Student: The chemical problem first. This site on the target, a glutaredoxin from Betaproteobacteria, mixes unlike surfaces. One helix carries charges of both signs, Arg24, Glu28 and Arg32, with greasy Met31 among them. Beside it runs a strand, Thr37 to Asp42, whose backbone can hydrogen-bond to a partner. A binder has to answer charge, grease and backbone at once. The target, which may be one domain of a longer protein, reads:
MTALPGRHLTLYSRAWCHLCEQMRDALEPLMREFGATLEVIDVDADPALVALYDELVPVLVCEGVELCHYRLDAERVRAALVRPRA
The binder is a nanobody, numbered straight along its chain rather than by an antibody scheme, and it starts as:
QVQLQESGGGLVAAGGSLRLSCAASGNIIRIIEDGWYRQAPGKERELVASIIRDVTTDYADSVKGRFTISRDNAKNTVYLAMASLKPEDTAVYYCAAFIARRSPRNPSTLVYRPYWGQGTQVTVSS

Modelled complex:
């Protein structure tokens, strides 16, 4: 909706992961609403990410801070997507 | 990279018709939503029409019944058919899309974000 650059969220995810697909599907309309960028990273492509997130995927992170894992916390995600005020 | 290329703008007399086109190119996995926005001088950019996953359309009240959005999935192109044009429709029209693509730096990474065209001028003379 907005023409301005939005926030950037990272979803740590895995192939063949039902919870990961559910979180991504729930995130899509929120990311569209706020014009935000979502990166979806396959943890299995990087051994360091497996070490960090193997038992936690899906994990949603903004600026190094976890917003939620396993299931979407819509309230926390909306709070993160609201742009900082000057 | 993903690019949106608009065409079809120009000068038209009141009561006339135009058809805008916006072709999306690049390593696109899926176009989730696309549509048209416009900005007249001195006004904020406003939604004109959008289409989500080829099914759900939305129109600004000021264009309902006169404008039709459609998409050609084979060409990754969205269209705006504008009829019964009025001087009030004069604006720069922007194509926008929310697109999933692969990251060029990390092919295992998917990126979902908005993309905008550069705009095309539509001028409706009285």
């Amino acid at each position: 909706m907005t023409a301005l650059p939005g926030r950037h969220l990272t979803l740590y995810s895995r192939a063949w992961c039902h919870l990961c697909e559910q979180m991504r599907d729930a995130l899509e309309p929120l990311m569209r609403e706020f014009g935000a960028t979502l990166e979806v990273i396959d943890v299995d492509a990087d051994p360091a990410l497996v070490a960090l997130y193997d038992e936690l995927v899906p994990v949603l992170v903004c600026e190094g801070v976890e917003l939620c894992h396993y299931r979407l916390d819509a309230e926390r995600v909306r709070a993160a997507l609201v742009r900082p005020r000057a | 990279q993903v690019q949106l290329q608009e065409s079809g703008g120009g000068l038209v007399a009141a009561g006339g018709s135009l058809r805008l086109s916006c072709a999306a190119s690049g390593n696109i996995i899926r176009i989730i939503e696309d549509g048209w926005y416009r900005q007249a001088p001195g006004k904020e950019r406003e939604l004109v029409a959008s289409i989500i996953r080829d099914v759900t359309t939305d129109y600004a009240d000021s264009v309902k019944g006169r404008f039709t959005i459609s998409r050609d999935n084979a060409k990754n192109t969205v269209y705006l058919a504008m009829a019964s044009l009025k001087p009030e429709d004069t604006a720069v029209y922007y194509c926008a899309a929310f697109i999933a693509r692969r990251s060029p730096r990390n092919p295992s990474t998917l990126v979902y974000r908005p993309y905008w065209g550069q705009g095309t001028q539509v001028t409706v003379s009285s």
How does it sit at the start?

Tutor: Everything we discuss, structures and outcomes alike, is computed by models; none of it has been measured. In the starting model, CDR3 does most of the work. The backbones of binder Leu110 and Tyr112 hydrogen-bond to the backbones of target Val40 and Leu38. Tyr112's ring also covers Arg24, Leu38 and Val40, and binder Phe98 lies against Met31 and Arg32. From CDR1, binder Glu33 forms a salt bridge with Arg32, while Ile32 rests on Glu28. CDR2 adds a salt bridge from binder Arg53 to Glu28.

Student: The opening round pairs D58T in CDR2 with V111I in CDR3. Asp58 has no steady contact with the target, and Val111 only grazes Thr37, Leu38 and Glu39. I'd welcome your opinion on whether the pair pushes the affinity of the binder up or down.

Tutor: Up, by prediction, so both swaps are carried forward. Thr58 still meets nothing, and Ile111 just brushes Thr37 and Leu38. The contacts don't explain the gain, and the two swaps aren't separated.

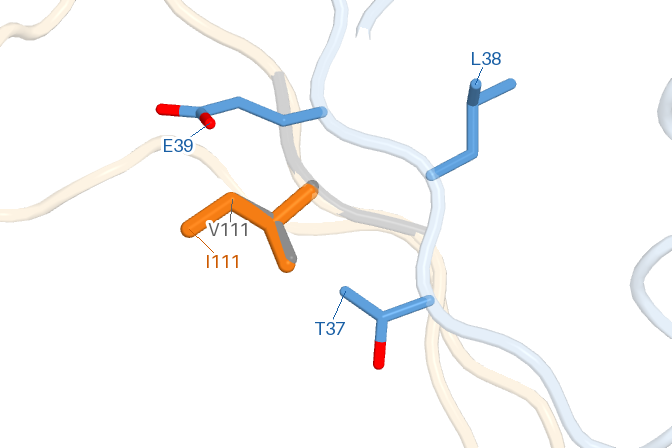
V111I in close-up, with the old side chain gray, the new one orange and the target's Thr37, Leu38 and Glu39 blue. The close-ups each come from a single predicted structure, whose polar contacts are dashed; a bond that most other predictions lack is treated as absent in the text.

Student: Next is Y112R, in CDR3. Tyr112 covers the target's Arg24, Leu38 and Val40, and its backbone bonds to Leu38. How does the variant fare compared with the running best?

Tutor: Far worse, the models predict, so Tyr112 stays. No reliable pose emerges for the variant, so there are no new contacts to read. A likely reason is charge: the swap trades an aromatic ring for a positive group close to the target's own Arg24.

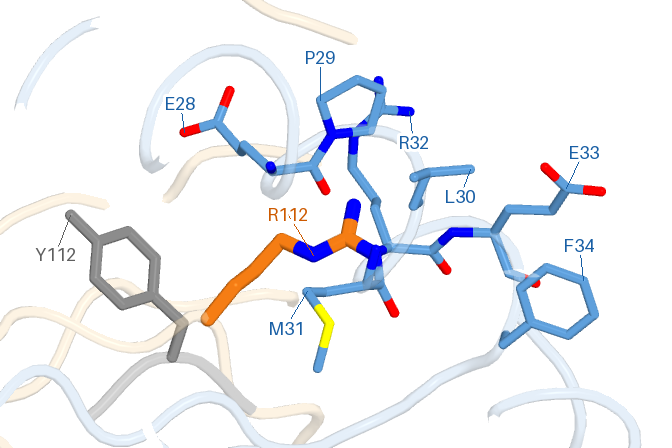
Y112R laid onto the earlier design's pose, near target residues Glu28 to Phe34.

Student: Then L110N, two residues earlier in CDR3. Leu110 holds the target's Val40 through a backbone-to-backbone hydrogen bond. Would this variant bind the target less well than the running best?

Tutor: Yes, much less well, according to the prediction, and the swap is dropped. Again the model settles on no trustworthy pose. Asparagine has a backbone too, so the lost bond isn't the direct explanation; perhaps a polar side chain simply suits this spot less than a greasy one.

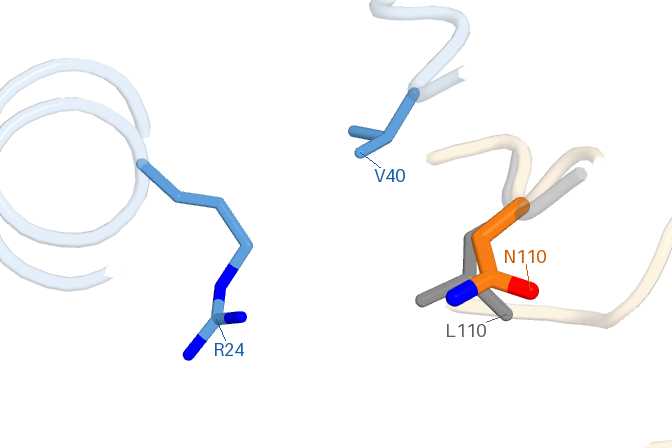
L110N in close-up with target residues Arg24 and Val40.

Student: This round changes two CDR3 residues, F98N and T109N. Phe98 presses against the target's Met1, Met31 and Arg32, and Thr109 sits on Glu39. What is the net effect on binding?

Tutor: A large net loss in predicted binding, so neither is kept. The variant has no dependable pose. Replacing a big aromatic with a small polar group beside two methionines probably hurts, but T109N came along, and its share is unknown.

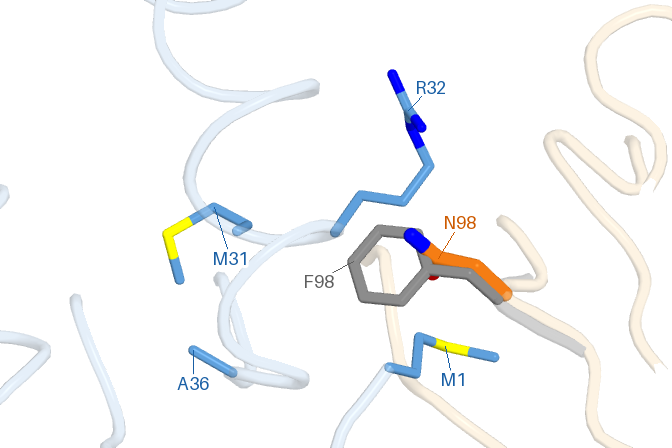
F98N laid onto the earlier design's pose, with target residues Met1, Met31, Arg32 and Ala36.

Student: I32F, in CDR1, comes alone. Ile32 rests on the target's Glu28. Does the swap make a weaker or stronger partner for the target?

Tutor: Stronger, it's predicted, and Phe32 joins the running best. It still lies on Glu28, while the binder's Tyr112 now reaches Glu28 as well and gains a hydrogen bond to Arg24. The larger, aromatic side chain may help by covering more surface.

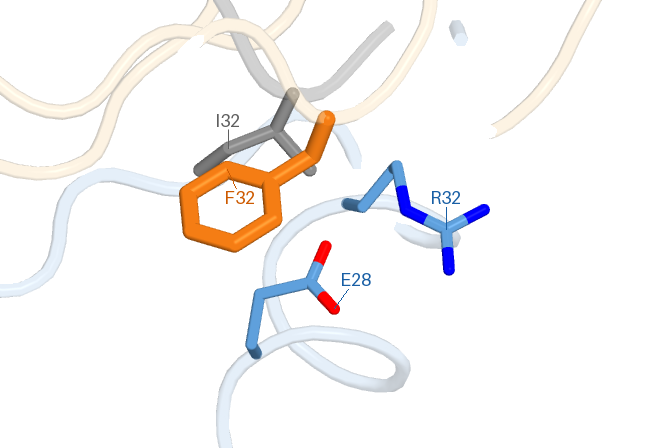
I32F in close-up with target residues Glu28 and Arg32.

Student: Now four swaps together: F32K in CDR1, with F98Y, S108Y and Y112I in CDR3. Phe32 touches Glu28; Phe98 covers Met1, Met31 and Arg32; Ser108 grazes Val40, Asp42 and Ala45; Tyr112 holds Arg24, Glu28, Leu38 and Val40. How would you rate the set?

Tutor: Harmful, most likely: the predicted drop is large, and all four are discarded. Yet contacts are gained. Lys32 makes a salt bridge with Glu28, Tyr98 adds hydrogen bonds to the backbone of Met31 and Ala36, and Tyr108 sits on Ala45 and bonds to Asp42, backbone to backbone. Ile112 keeps only Leu38. Losing the aromatic ring at 112 may outweigh the rest, though nothing here isolates it.

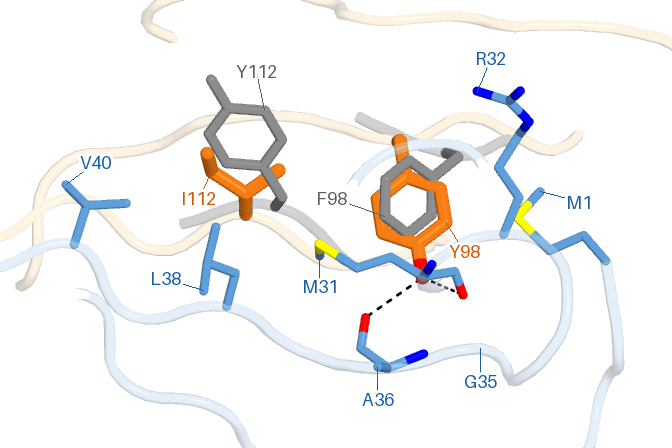
Y112I and F98Y in close-up, with target residues including Met31, Arg32, Leu38 and Val40.

Student: Two CDR3 prolines change next, P104E and P114M. Pro104 touches nothing on the target, and Pro114 lies on Gly35. Up or down?

Tutor: Far down, by prediction, so both prolines stay. Glu104 finds no contact and Met114 loses Gly35. Elsewhere, Tyr112 leaves Glu28 and Trp116 leaves Ala3, while Ile111 picks up Glu39. The losses fit the direction, but the blame can't be divided yet.

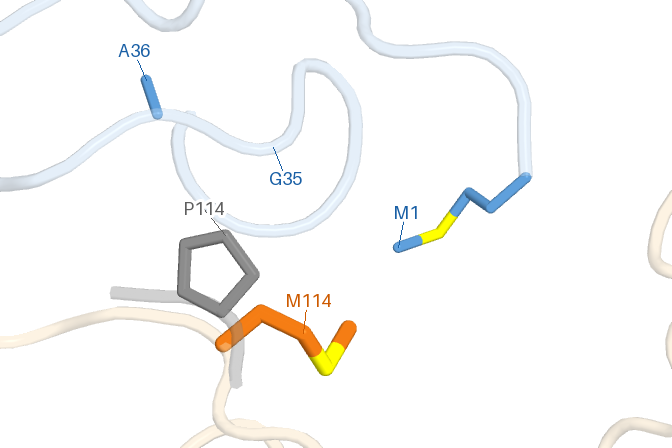
P114M in close-up with target residues Met1, Gly35 and Ala36.

Student: P114M returns, this time with I52A in CDR2. Ile52 only skims the target's Arg32, and Pro114 still lies on Gly35. How does this pair fare against the running best?

Tutor: It's predicted to fare far worse, and it goes no further. Ala52 reaches nothing, Met114 merely brushes Arg32, and Trp116 again loses Ala3 while Ile111 gains Glu39. Cutting Ile52 back to alanine removes greasy surface, which may add to the harm.

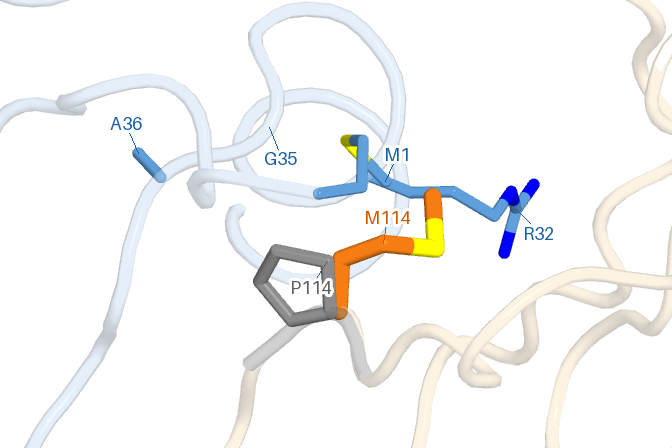
P114M in close-up with target residues Met1, Arg32, Gly35 and Ala36.

Student: So what about P114M by itself, giving up proline's place on Gly35? Would it bind less well than the running best?

Tutor: Yes, less well in the models' view, and it's rejected, though the drop is plain rather than large. Met114 has no lasting contact, and the changes at Trp116 and Ile111 recur. So P114M costs something on its own in this background, and the steeper falls of the two pairs hint that P104E and I52A cost something too.

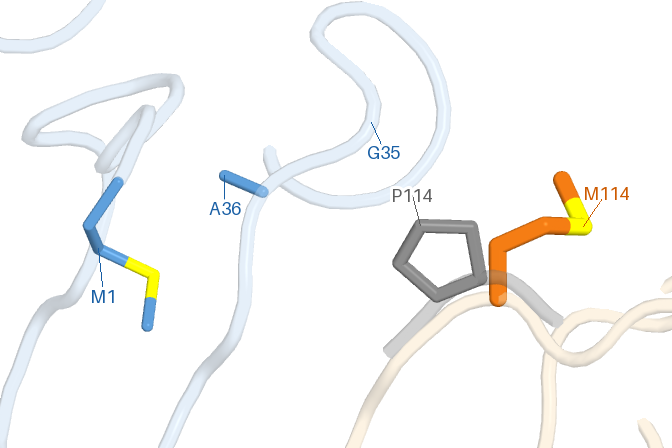
P114M as a lone swap, with target residues Met1, Gly35 and Ala36.

Student: Y112R comes back, now that Phe32 is in place. Tyr112 currently hydrogen-bonds to Arg24, covers Glu28, Leu38 and Val40, and pairs with Leu38 through its backbone. What is the net effect?

Tutor: A large net loss in predicted binding once more, and Tyr112 remains. There's still no pose to trust. The earlier inference holds: arginine brings a positive charge towards Arg24 and gives up the ring.

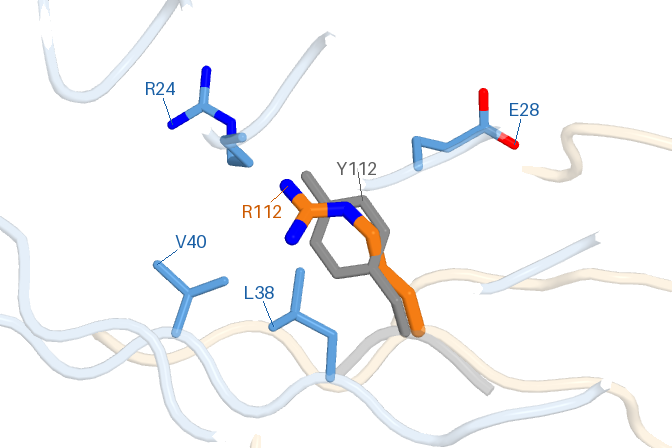
Y112R laid onto the earlier design's pose, with target residues Arg24, Glu28, Leu38 and Val40.

Student: Another group of four: E33Y in CDR1, plus A97W, F98N and S108R in CDR3. Glu33 has its salt bridge with Arg32, Ala97 grazes Met1, Phe98 covers Met1, Met31 and Arg32, and Ser108 skims Val40, Asp42 and Ala45. Weaker or stronger?

Tutor: Much weaker, the prediction says, and none is kept. Tyr33 touches Glu28 and Arg32 but can't form the salt bridge. Arg108 settles on Asp42 and Ala45, whereas Trp97 and Asn98 hold nothing. Phe32 and Ile52 gain some helix contacts, but Tyr112 loses its hold on Arg24 and Glu28. Losing a charge pair and an aromatic together is a plausible cause, not a proven one.

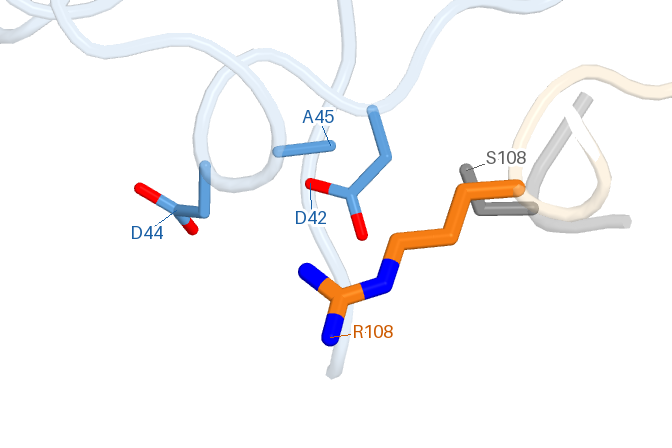
S108R in close-up with target residues Asp42, Asp44 and Ala45.

Student: Here's F32H in CDR1, where Phe32 lies on the target's Glu28. How do you rate it?

Tutor: Harmful, most likely, with a large predicted drop, so Phe32 stays. Histidine is aromatic too, but smaller and more polar. With no reliable pose for the variant, the contacts can't say why it does so badly.

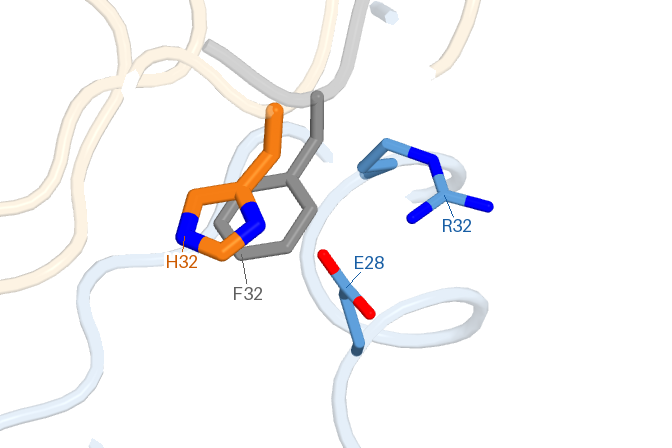
F32H in close-up with target residues Glu28 and Arg32.

Student: A96L puts a bigger side chain near the base of CDR3, where Ala96 just grazes the target's Met1. Up or down?

Tutor: Far down, as predicted, and Ala96 is retained. The model offers no convincing pose. Leucine's extra bulk may be hard to fit there, though that's only an inference from size.

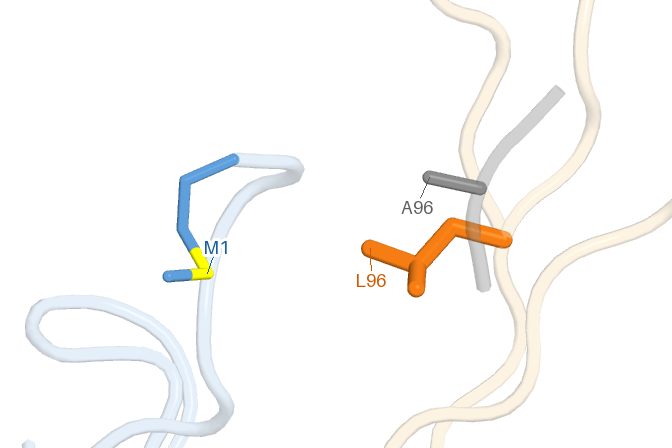
A96L in close-up with target residue Met1.

Student: F32N and P114T come together. Phe32 lies on Glu28, and Pro114 on Gly35. How does this variant compare?

Tutor: About equally, by prediction, so the running best is unchanged. The binder shifts on the target. Asn32 hydrogen-bonds to Arg24 and Asp25, Thr114 meets Arg32, and Tyr37 hydrogen-bonds to Arg32. In exchange, Glu33 loses its salt bridge and ends up near Glu28, a like charge, and Phe98 leaves Arg32. New polar contacts may roughly offset the lost ones.

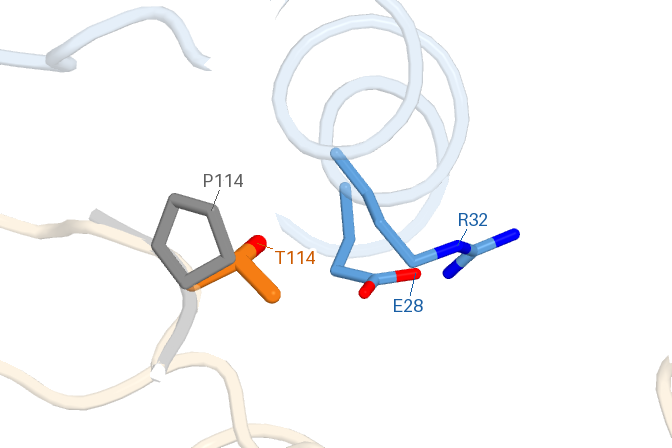
P114T, with the old binder laid onto the new pose, beside target residues Glu28 and Arg32.

Student: Four more at once: F32I in CDR1, I52A and V55G in CDR2, and P114S in CDR3. Phe32 touches Glu28, Ile52 skims Arg32, Val55 touches nothing, and Pro114 sits on Gly35. Would this bind less well?

Tutor: Yes, far less well, the models predict, and the set is dropped. No dependable pose comes out. Every swap shortens or trims a side chain, and F32I undoes an earlier gain, so lost greasy surface is a fair guess, but the shares can't be assigned.

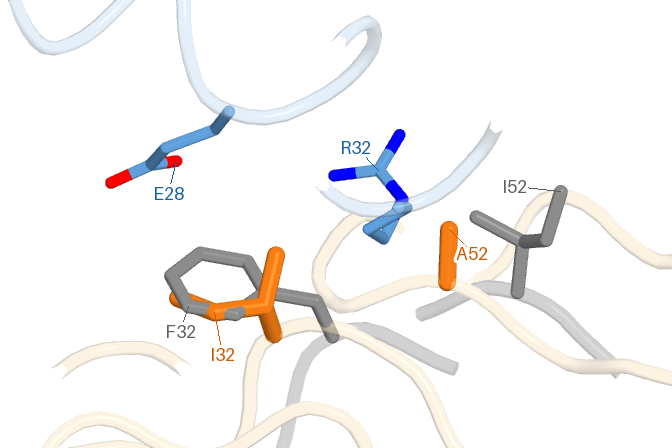
F32I and I52A in close-up with target residues Glu28 and Arg32.

Student: V55G appears again, now with A100L in CDR3. Neither Val55 nor Ala100 has a steady contact with the target. What's the net effect?

Tutor: A net gain in predicted binding, and both swaps enter the running best. Gly55 and Leu100 don't touch the target steadily either, so the contacts leave the gain unexplained, and neither swap can claim it.

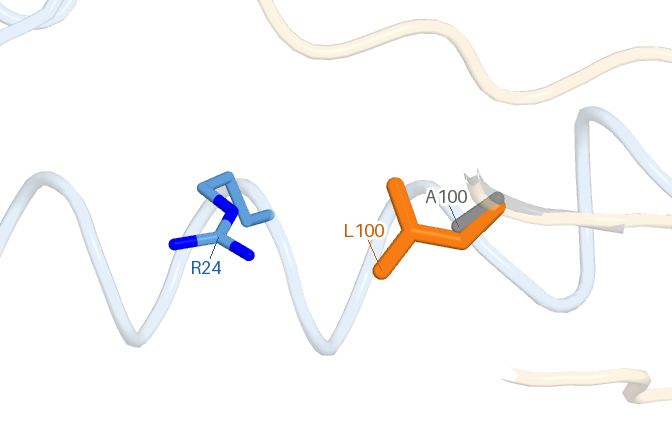
A100L in close-up with target residue Arg24.

Student: Next, D34E in CDR1 with P104E, R113G and P114M in CDR3. Asp34 and Pro104 touch nothing, Arg113 lies on Thr37, and Pro114 on Met1 and Gly35. Is this a weaker or stronger partner?

Tutor: Stronger, it's predicted, and all four are carried forward. Oddly, contacts thin out: Gly113 only grazes Ala36, Met114 lightly touches Met1, Thr2 and Gly35, and Leu110's side chain leaves Val40. Glu34 and Glu104 reach nothing. The contacts don't account for the gain. P114M was predicted to hurt alone, so its effect seems to depend on its companions or the background.

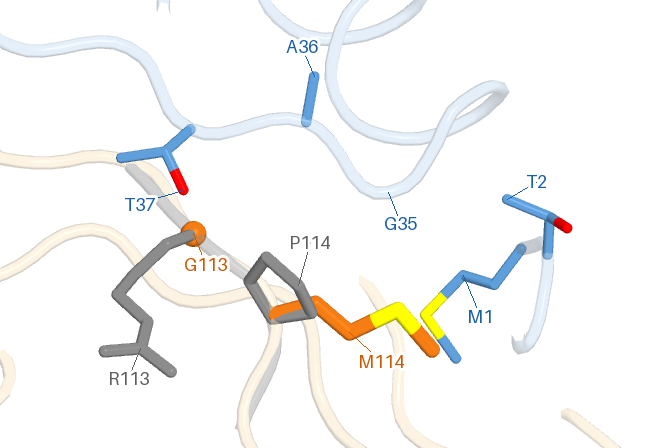
P114M and R113G in close-up, with target residues Met1, Thr2, Gly35, Ala36 and Thr37.

Student: Which design finishes on top?

Tutor: That last one. It's predicted to bind far better than the start, and its interface is modelled with confidence. Its sequence is:
QVQLQESGGGLVAAGGSLRLSCAASGNIIRIFEEGWYRQAPGKERELVASIIRDGTTTYADSVKGRFTISRDNAKNTVYLAMASLKPEDTAVYYCAAFILRRSERNPSTLIYGMYWGQGTQVTVSS

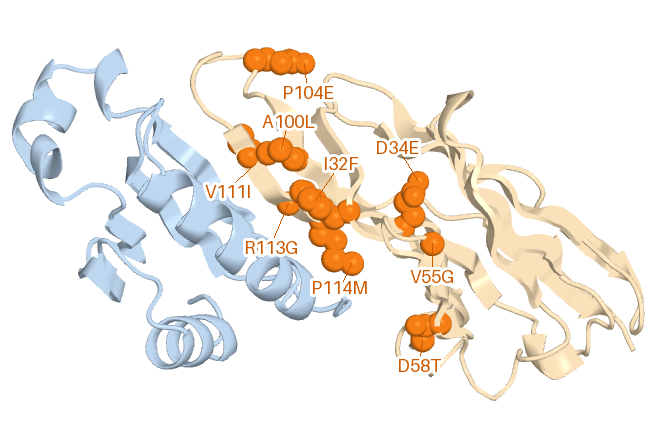
The whole final complex, with the target pale blue, the binder pale orange and the side chains that differ from the start as orange spheres.

Student: So what does this target want from a binder?

Tutor: The predictions favor an aromatic, uncharged residue at 112: tyrosine covers Arg24, Glu28, Leu38 and Val40, arginine fails twice, and isoleucine appears only in a losing group. At 110, keep greasy leucine, whose backbone pairs with Val40; asparagine loses alone.

At 98, a large aromatic suits Met31 and Arg32. Asparagine sits in two losing sets and tyrosine in one, but never alone. At 33, a negative charge answers Arg32, though its replacement was tested only in company.

At 32, phenylalanine on Glu28 beats isoleucine, and histidine does badly. Asparagine merely breaks even, with a partner swap and a shifted pose, so polarity isn't ruled out. Keep 96 small, and leave threonine at 109 on Glu39, with the caution that it was changed only alongside Phe98.

Avoid positive charge beside Arg24, and don't judge by contact counts: some groups gain contacts and are still predicted to lose, while swaps that touch nothing accompany gains. Position 114 shows that a swap's predicted value can change with its surroundings, so retest it when the background changes.